Interviewer: What surface does this nanobody cover?

Designer: A helical face of cytochrome c oxidase assembly factor 6, rich in aromatic and positively charged side chains. Structures here are computed rather than measured, as is every verdict on whether a swap helps, hurts or preserves binding.

Interviewer: The target sequence is MTDKPSFPNAESRKLCWAARDDYFKCLNNNSGDETKCAQKRQGFDEHCSKTWVKYFIRRRDFLKYKDEVQEKGFIPTEDEEKT

The starting nanobody is EVQLVESGGGLVQPGGSLRLSCAASGRTDGIYALAWFRQAPGQEREFVAGIDLDVDISLYADSVRGRFTNSRDNSKNTLYLQMNSLRAEDTAVYYCAAATDESSYIDDDTSDMDYWGQGTLVTVSS

Predicted complex (target, then binder):
């Protein structure tokens, strides 16, 4: 396992991004169950530095929270918008 | 739209310090991230540092970690880059960039950045 560099070139960046996307896709497909995504999490940790892993997880959580507020906070029903 | 104006570039000796500023103006309420990139002659533009304003996390390229620090003034939409222990390889045009796609993440690729400043030249030479 090579030491994960900061993003000095396109290949290192592509590996980290791909591992991030795989892990997040796994979480999305499993209702956020981290225990079902441990292997993908290991890949994410291996290809991205700790700081970037922390950041991507924190931002994903923020975006999920924002989506939940929009869905639960909206007043108009979808039946009123069917045209 | 968003305008970004960099300042603070100049000539400095190796081991010296500079502080760059990036002032954001216009419709800044949609900006979730501000970042610094740099481009040396003959090279691609590379990520230097960034901050995600929604989660208040700063990110750095390995080549500058420990030497450069992001900070910002919450009242002014201004991003600062404090550059210490400068080396000849830090010589580049430094660009400020802003991202407004609230469904996205900061990454070190220019494709996520929606607005760019004009650049400010930093030269590190003895």
């Amino acid at each position: 396992m090579t030491d994960k560099p900061s993003f000095p070139n396109a290949e290192s960046r592509k590996l980290c991004w791909a591992a991030r996307d795989d892990y997040f896709k796994c979480l999305n497909n499993n209702s956020g169950d981290e225990t079902k995504c441990a292997q993908k999490r290991q890949g994410f940790d291996e290809h991205c530095s700790k700081t970037w892993v922390k950041y991507f997880i924190r931002r994903r959580d923020f975006l999920k929270y924002k989506d939940e507020v929009q869905e639960k906070g909206f007043i108009p029903t979808e039946d009123e918008e069917k045209t | 739209e968003v305008q970004l104006v960099e300042s603070g570039g100049g000539l400095v000796q190796p081991g010296g310090s500079l502080r760059l500023s990036c002032a954001a103006s216009g419709r800044t309420d949609g900006i979730y991230a501000l970042a610094w990139f740099r481009q040396a002659p003959g090279q691609e533009r590379e990520f230097v540092a960034g901050i995600d304003l929604d989660v208040d996390i700063s990110l750095y390229a390995d080549s500058v970690r420990g030497r450069f620090t992001n900070s910002r003034d919450n009242s002014k939409n201004t991003l600062y880059l404090q550059m210490n222990s400068l080396r000849a390889e830090d010589t580049a045009v430094y660009y400020c960039a802003a991202a407004t796609d609230e469904s996205s993440y900061i990454d070190d690729d220019t494709s996520d950045m929606d607005y760019w400043g004009q650049g400010t030249l930093v030269t590190v030479s003895s």

Numbering runs sequentially along each chain, not by an antibody scheme. Swaps are always in the binder, and each variant builds on the best design so far, the template.

Take Y32F and S103R. Tyr32 rests on the target's Arg59, and Ser103 grazes its Leu63. Might this variant be expected to bind more poorly?

Designer: No, it should bind better, and it becomes the template. Phe32 keeps the packing, while Arg103 forms a salt bridge with the target's Asp67, plausibly the source of the gain.

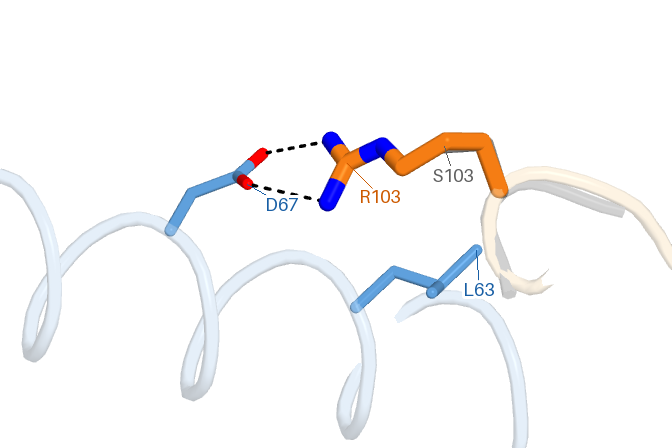
S103R beside Leu63 and Asp67, with the old side chain gray, the new one orange and target residues blue. The close-ups each come from a single predicted structure, whose polar contacts are dashed; the text follows the consensus of the predictions, so the two can differ.

Interviewer: F32L and R103G replace those partners of the target's Arg59 and Asp67. Does that weaken or strengthen the association?

Designer: It is predicted to weaken it greatly, and no reliable pose emerges. Losing a ring and a charge together may be too much.

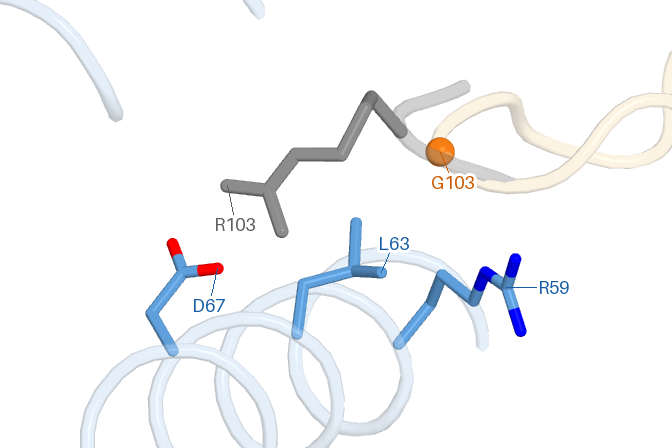
R103G with the target's Arg59, Leu63 and Asp67.

Interviewer: Consider I57Y, Y105I and I106V. Ile57 touches the target's Tyr55 and Arg58; Tyr105 its Phe24, Phe56, Arg59, Arg60 and Leu63; Ile106 its Trp52 and Tyr55. Does the variant retain, exceed or fall short of the template's binding?

Designer: It falls short in the prediction. Tyr57 adds contacts, but Ile105 loses the target's Phe24, Arg60 and Leu63, and Val106 loses Trp52. The smaller CDR3 side chains probably fill this surface less well.

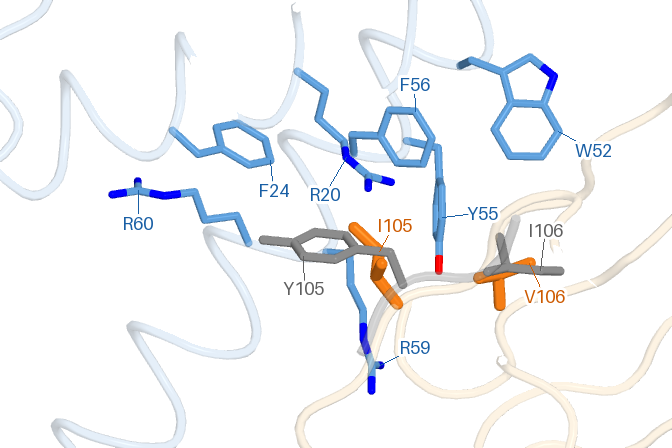
Y105I and I106V among the target's Phe24, Trp52, Tyr55, Phe56 and Arg59.

Interviewer: Assume D54E and L59I are introduced. Asp54 pairs with the target's Arg59 and touches its Phe62; Leu59 lies on its Thr51, Trp52 and Tyr55. Is binding predicted to drop?

Designer: Yes, sharply. Ile59 keeps those contacts. Glu54 adds the target's Lys66 but leaves Phe62, while the binder's Glu102 loses Lys66 and its Val55 loses Tyr55 and Arg58. The cost may lie in these disturbed neighbors.

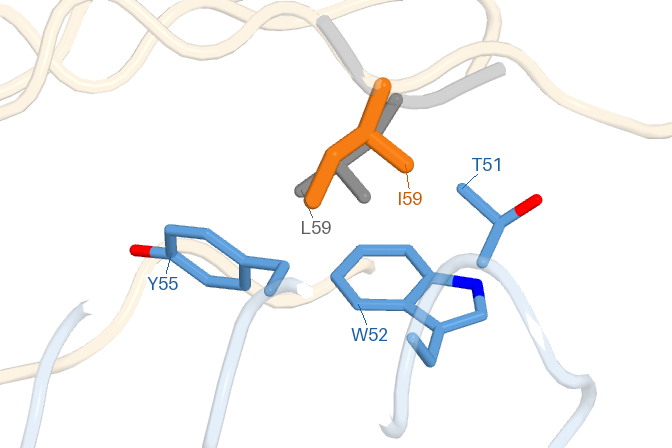
L59I against the target's Thr51, Trp52 and Tyr55.

Interviewer: Now I57V, S58A and I106E. Ile57 and Ile106 both contact the target's Tyr55, and Ser58 brushes its Thr51. Would this variant be preferred?

Designer: No, the template should bind far better. The variant has no convincing pose, perhaps because Glu106 brings charge into an aromatic patch.

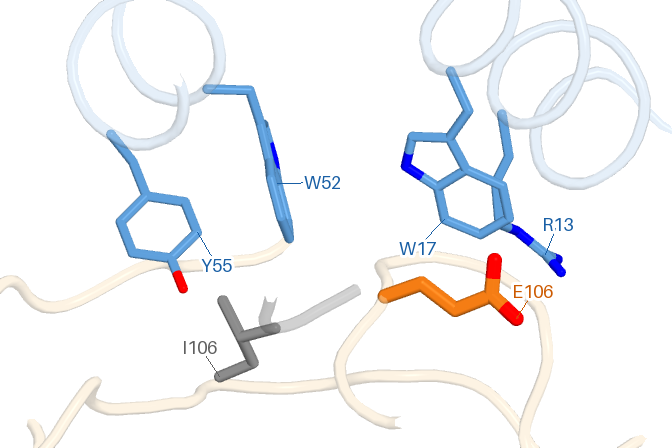
I106E, laid onto the template's pose, near the target's Trp52 and Tyr55.

Interviewer: With L59H and S104Y, Leu59 sits on the target's Thr51, Trp52 and Tyr55, and Ser104's backbone hydrogen-bonds to its Arg59. Stronger or weaker?

Designer: Much weaker, by prediction, with no dependable pose. Histidine may be too polar there, or tyrosine too bulky.

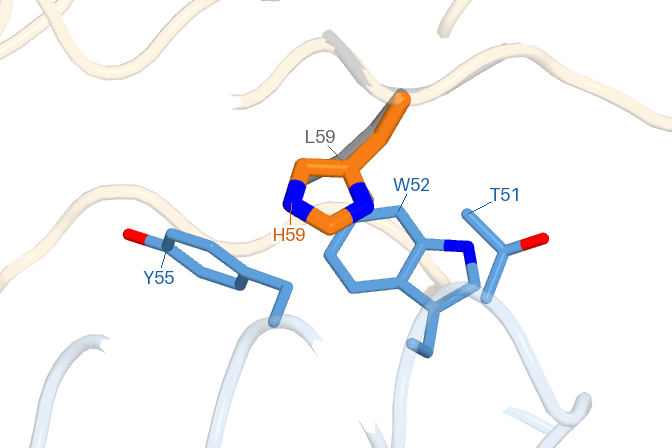
L59H, laid onto the template's pose, by the target's Thr51, Trp52 and Tyr55.

Interviewer: D54N and E102L replace acids paired with the target's Arg59 and Lys66, respectively. Might poorer binding be expected?

Designer: Yes, poorer binding is expected. Asn54 still hydrogen-bonds to Arg59, but Leu102 makes no lasting contact. Dropping both acids probably costs attraction to this basic patch.

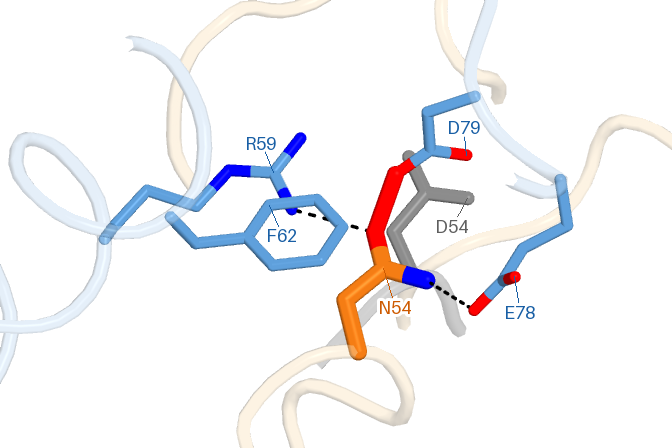
D54N with the target's Arg59 and Phe62.

Interviewer: What about D52Y and D108A? Asp52 hydrogen-bonds to the target's Tyr55 and pairs with its Arg59; Asp108 pairs with its Arg13. Is the association weakened or strengthened?

Designer: Greatly weakened in the model, which finds no trustworthy pose. Both salt bridge partners are gone, and tyrosine may also crowd the site.

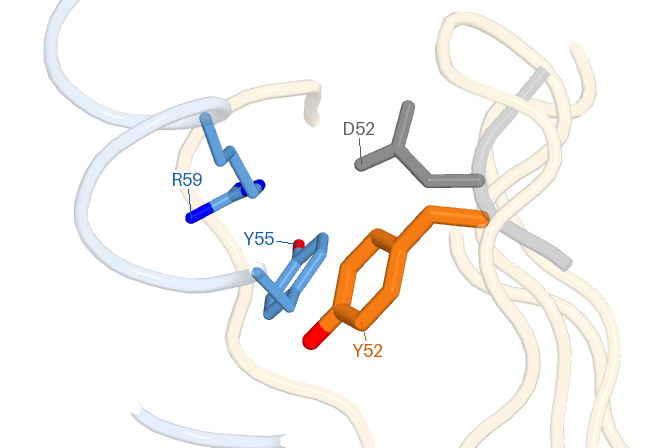
D52Y beside the target's Tyr55 and Arg59.

Interviewer: Try D54E with D109L. Asp54 meets the target's Arg59 and Phe62; Asp109 pairs with its Arg13 and touches its Trp17. Does binding match, exceed or fall short of the template's?

Designer: It is predicted to fall short. Glu54 keeps both contacts and adds Lys66, whereas Leu109 keeps only Trp17. The lost Arg13 salt bridge is the likelier cost.

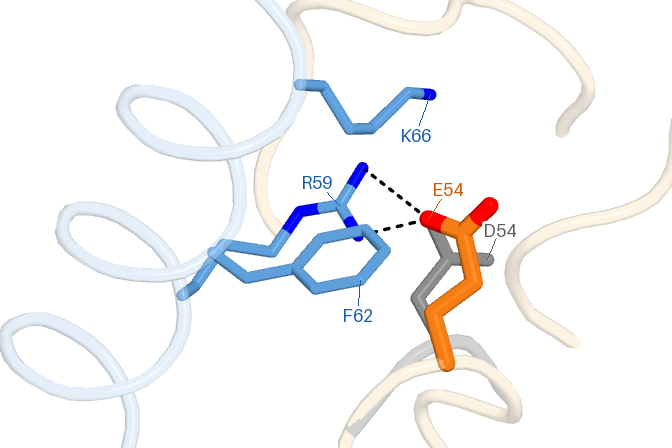
D54E with the target's Arg59, Phe62 and Lys66.

Interviewer: Suppose I57F, I106L and D107S go in. Ile57 contacts the target's Tyr55 and Arg58, Ile106 its Trp52 and Tyr55, and Asp107 its Trp17. Is a drop predicted?

Designer: No, a rise, making this the template. Phe57 extends to the target's Thr51 and Lys54. Leu106 loses Trp52 but keeps its packing and backbone bond with Tyr55, and Ser107 only skims Trp17. The ring's broader coverage may help, though no swap is isolated.

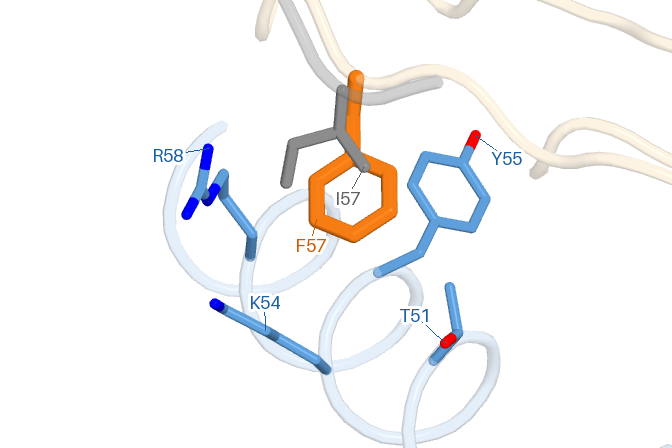
I57F against the target's Thr51, Lys54, Tyr55 and Arg58.

Interviewer: In F32Y, R103V and D108Q, the old residues meet the target's Arg59, Asp67 and Arg13, respectively. Is this variant preferable?

Designer: No, the template is expected to bind far better. Tyr32 stays on Arg59, Val103 touches the target's Trp17 instead of Asp67, and Gln108 disengages. The lost charge pairs probably matter most.

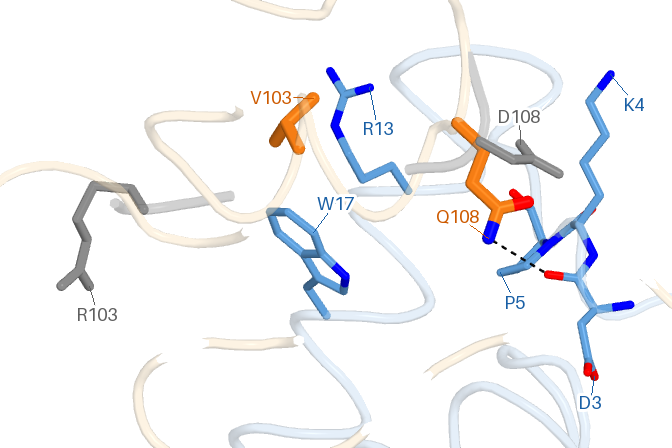
D108Q and R103V near the target's Arg13 and Trp17, with the old binder laid onto the new pose.

Interviewer: Take F32W, D54F and R103K. Phe32 and Asp54 contact the target's Arg59, and Arg103 its Asp67. Stronger or weaker?

Designer: Far weaker, as modelled. Trp32 still packs, but Phe54 touches only the target's Phe62, Lys103 finds no steady partner, and the binder's Glu102 loses its backbone bond to Arg59. Rings apparently cannot replace the polar contacts around that arginine.

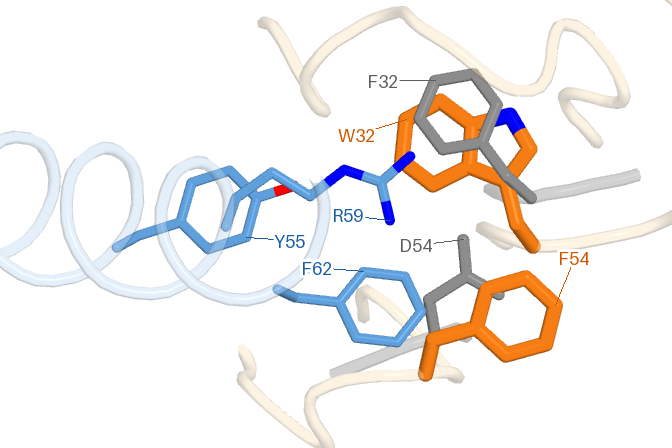
D54F and F32W around the target's Tyr55, Arg59 and Phe62.

Interviewer: F32L and L106V alter residues lying on the target's Arg59 and Tyr55, respectively. Might binding be poorer?

Designer: Yes, much poorer binding is expected. Val106 adds the target's Trp52, but Leu32 loses contact, the pose shifts, and the binder's Glu102 lets go of Arg59 and Lys66. A ring at 32 may help seat the loops.

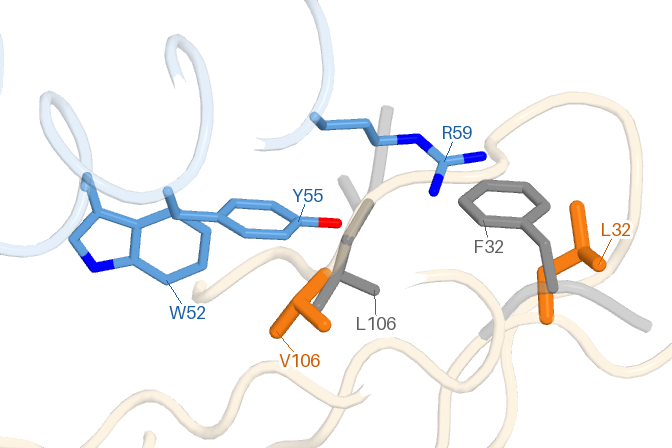
L106V and F32L with the target's Trp52, Tyr55 and Arg59.

Interviewer: Consider F32A, E102V and S107D. Phe32 rests on the target's Arg59, Glu102 bonds to its Arg59 and Lys66, and Ser107 skims its Trp17. Does the association weaken or strengthen?

Designer: It should weaken greatly. Asp107 gains a salt bridge with the target's Arg20 and Val102 keeps the backbone bond, but the Lys66 pairing goes and Ala32 touches nothing consistently. Again the missing ring is a suspect.

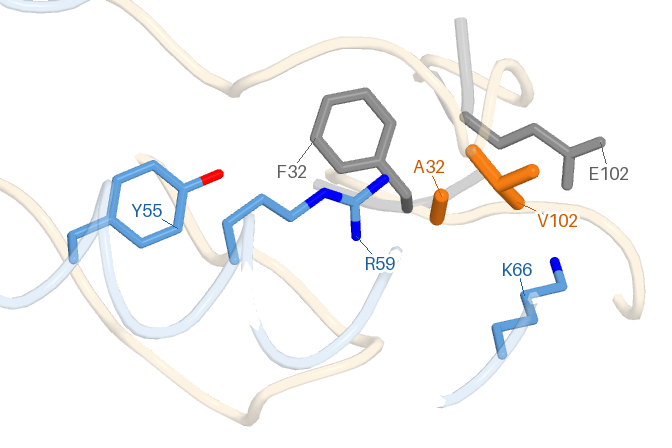
E102V and F32A near the target's Tyr55, Arg59 and Lys66.

Interviewer: Now D54E, V55I and L59I. Asp54 meets the target's Arg59 and Phe62; Val55 its Tyr55, Arg58 and Phe62; Leu59 its Thr51, Trp52 and Tyr55. Is the template's binding retained, exceeded or missed?

Designer: Exceeded, by prediction, so all three carry forward. Glu54 adds the target's Lys66, Ile55 adds its Arg59, and Ile59 keeps leucine's contacts. D54E with L59I fared badly earlier, when Val55 lost packing. The larger Ile55 may prevent that, although the template also differs.

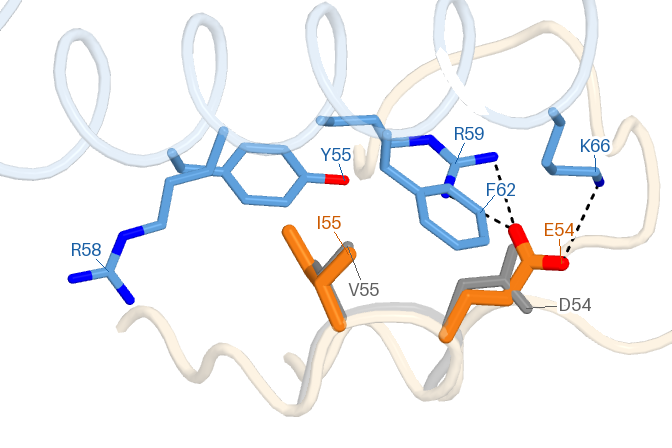
V55I and D54E among the target's Tyr55, Arg58, Arg59, Phe62 and Lys66.

Interviewer: Assume L34M, E102G and S104K. Leu34 has no regular target contact, while Glu102 and Ser104 bond to the target's Arg59 through their backbones. Is binding predicted to drop?

Designer: No, to stay about level, so the template stands. Met34 and Gly102 make no steady contact; Lys104 keeps the backbone bond and adds the target's Leu63. The binder's Arg103 loses Asp67 but also escapes the like charge of Lys66, so gains and losses may cancel.

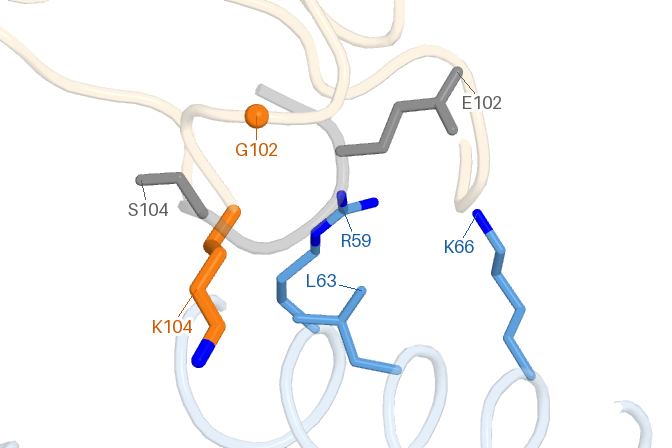
S104K and E102G by the target's Arg59, Leu63 and Lys66.

Interviewer: What of I59V, E102D and S104T? Ile59 covers the target's Thr51, Trp52 and Tyr55, and the other two bond to its Arg59. Would this be preferred?

Designer: No, the template should bind better. Those contacts persist, Asp102 pairs with the target's Lys66, and the binder's Tyr105 trades Tyr55 for Leu63. The contacts don't clearly explain the decline.

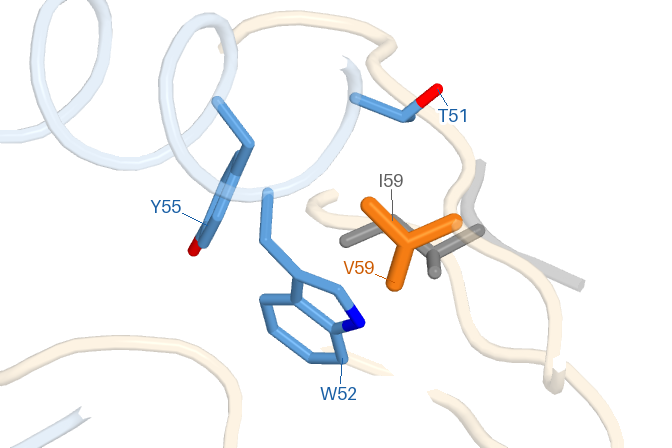
I59V against the target's Thr51, Trp52 and Tyr55.

Interviewer: Take F57Y, R103V and Y105E. Phe57 spans the target's Thr51, Lys54, Tyr55 and Arg58; Arg103 pairs with its Asp67; Tyr105 touches its Arg20, Phe24, Tyr55, Phe56 and Arg59. Stronger or weaker?

Designer: Much weaker in the prediction, and the pose moves. Tyr57 loses Thr51 and Lys54, and Val103 disengages. Glu105 bonds to the target's Trp17 and Arg20 but abandons the aromatic packing, probably a poor trade.

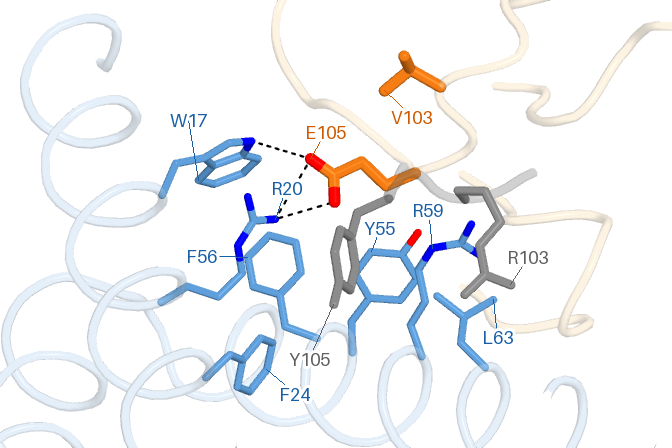
Y105E and R103V among the target's Trp17, Arg20, Phe24, Phe56 and Arg59.

Interviewer: Which design comes out best overall?

Designer: The one carrying Y32F, D54E, V55I, I57F, L59I, S103R, I106L and D107S. It is predicted to bind far better than the start, with a confidently modelled interface.

Its sequence is EVQLVESGGGLVQPGGSLRLSCAASGRTDGIFALAWFRQAPGQEREFVAGIDLEIDFSIYADSVRGRFTNSRDNSKNTLYLQMNSLRAEDTAVYYCAAATDERSYLSDDTSDMDYWGQGTLVTVSS

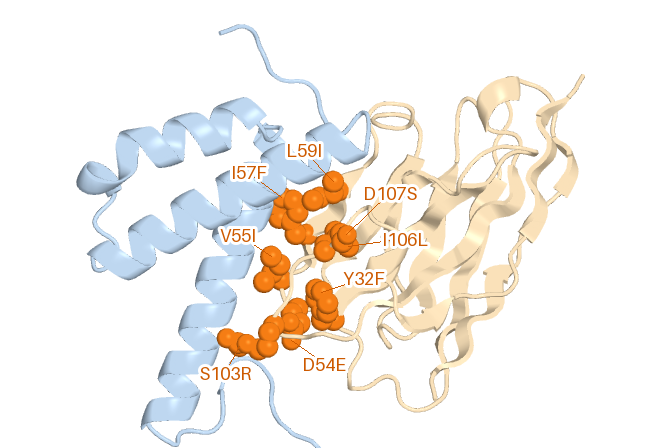
The final complex, target pale blue and binder pale orange, with side chains that differ from the start as orange spheres.

Interviewer: So what does this target want from a binder?

Designer: The predictions favor surrounding the target's Arg59 with a ring at binder position 32, acids at 52 and 54, and backbone hydrogen bonds from CDR3. They favor hydrophobic side chains at 55, 57, 59 and 106 around the target's Tyr55, and tyrosine at 105 against its Phe24 and Phe56. Acids at 108 and 109 suit its Arg13, and arginine at 103 suits its Asp67, though that pairing and Glu102 can be lost in some settings.

Because swaps came in groups, individual credit is uncertain. Still, the predictions argue against a nonaromatic residue at 32, charge at 105 or 106, and removing the acids that face the target's arginines.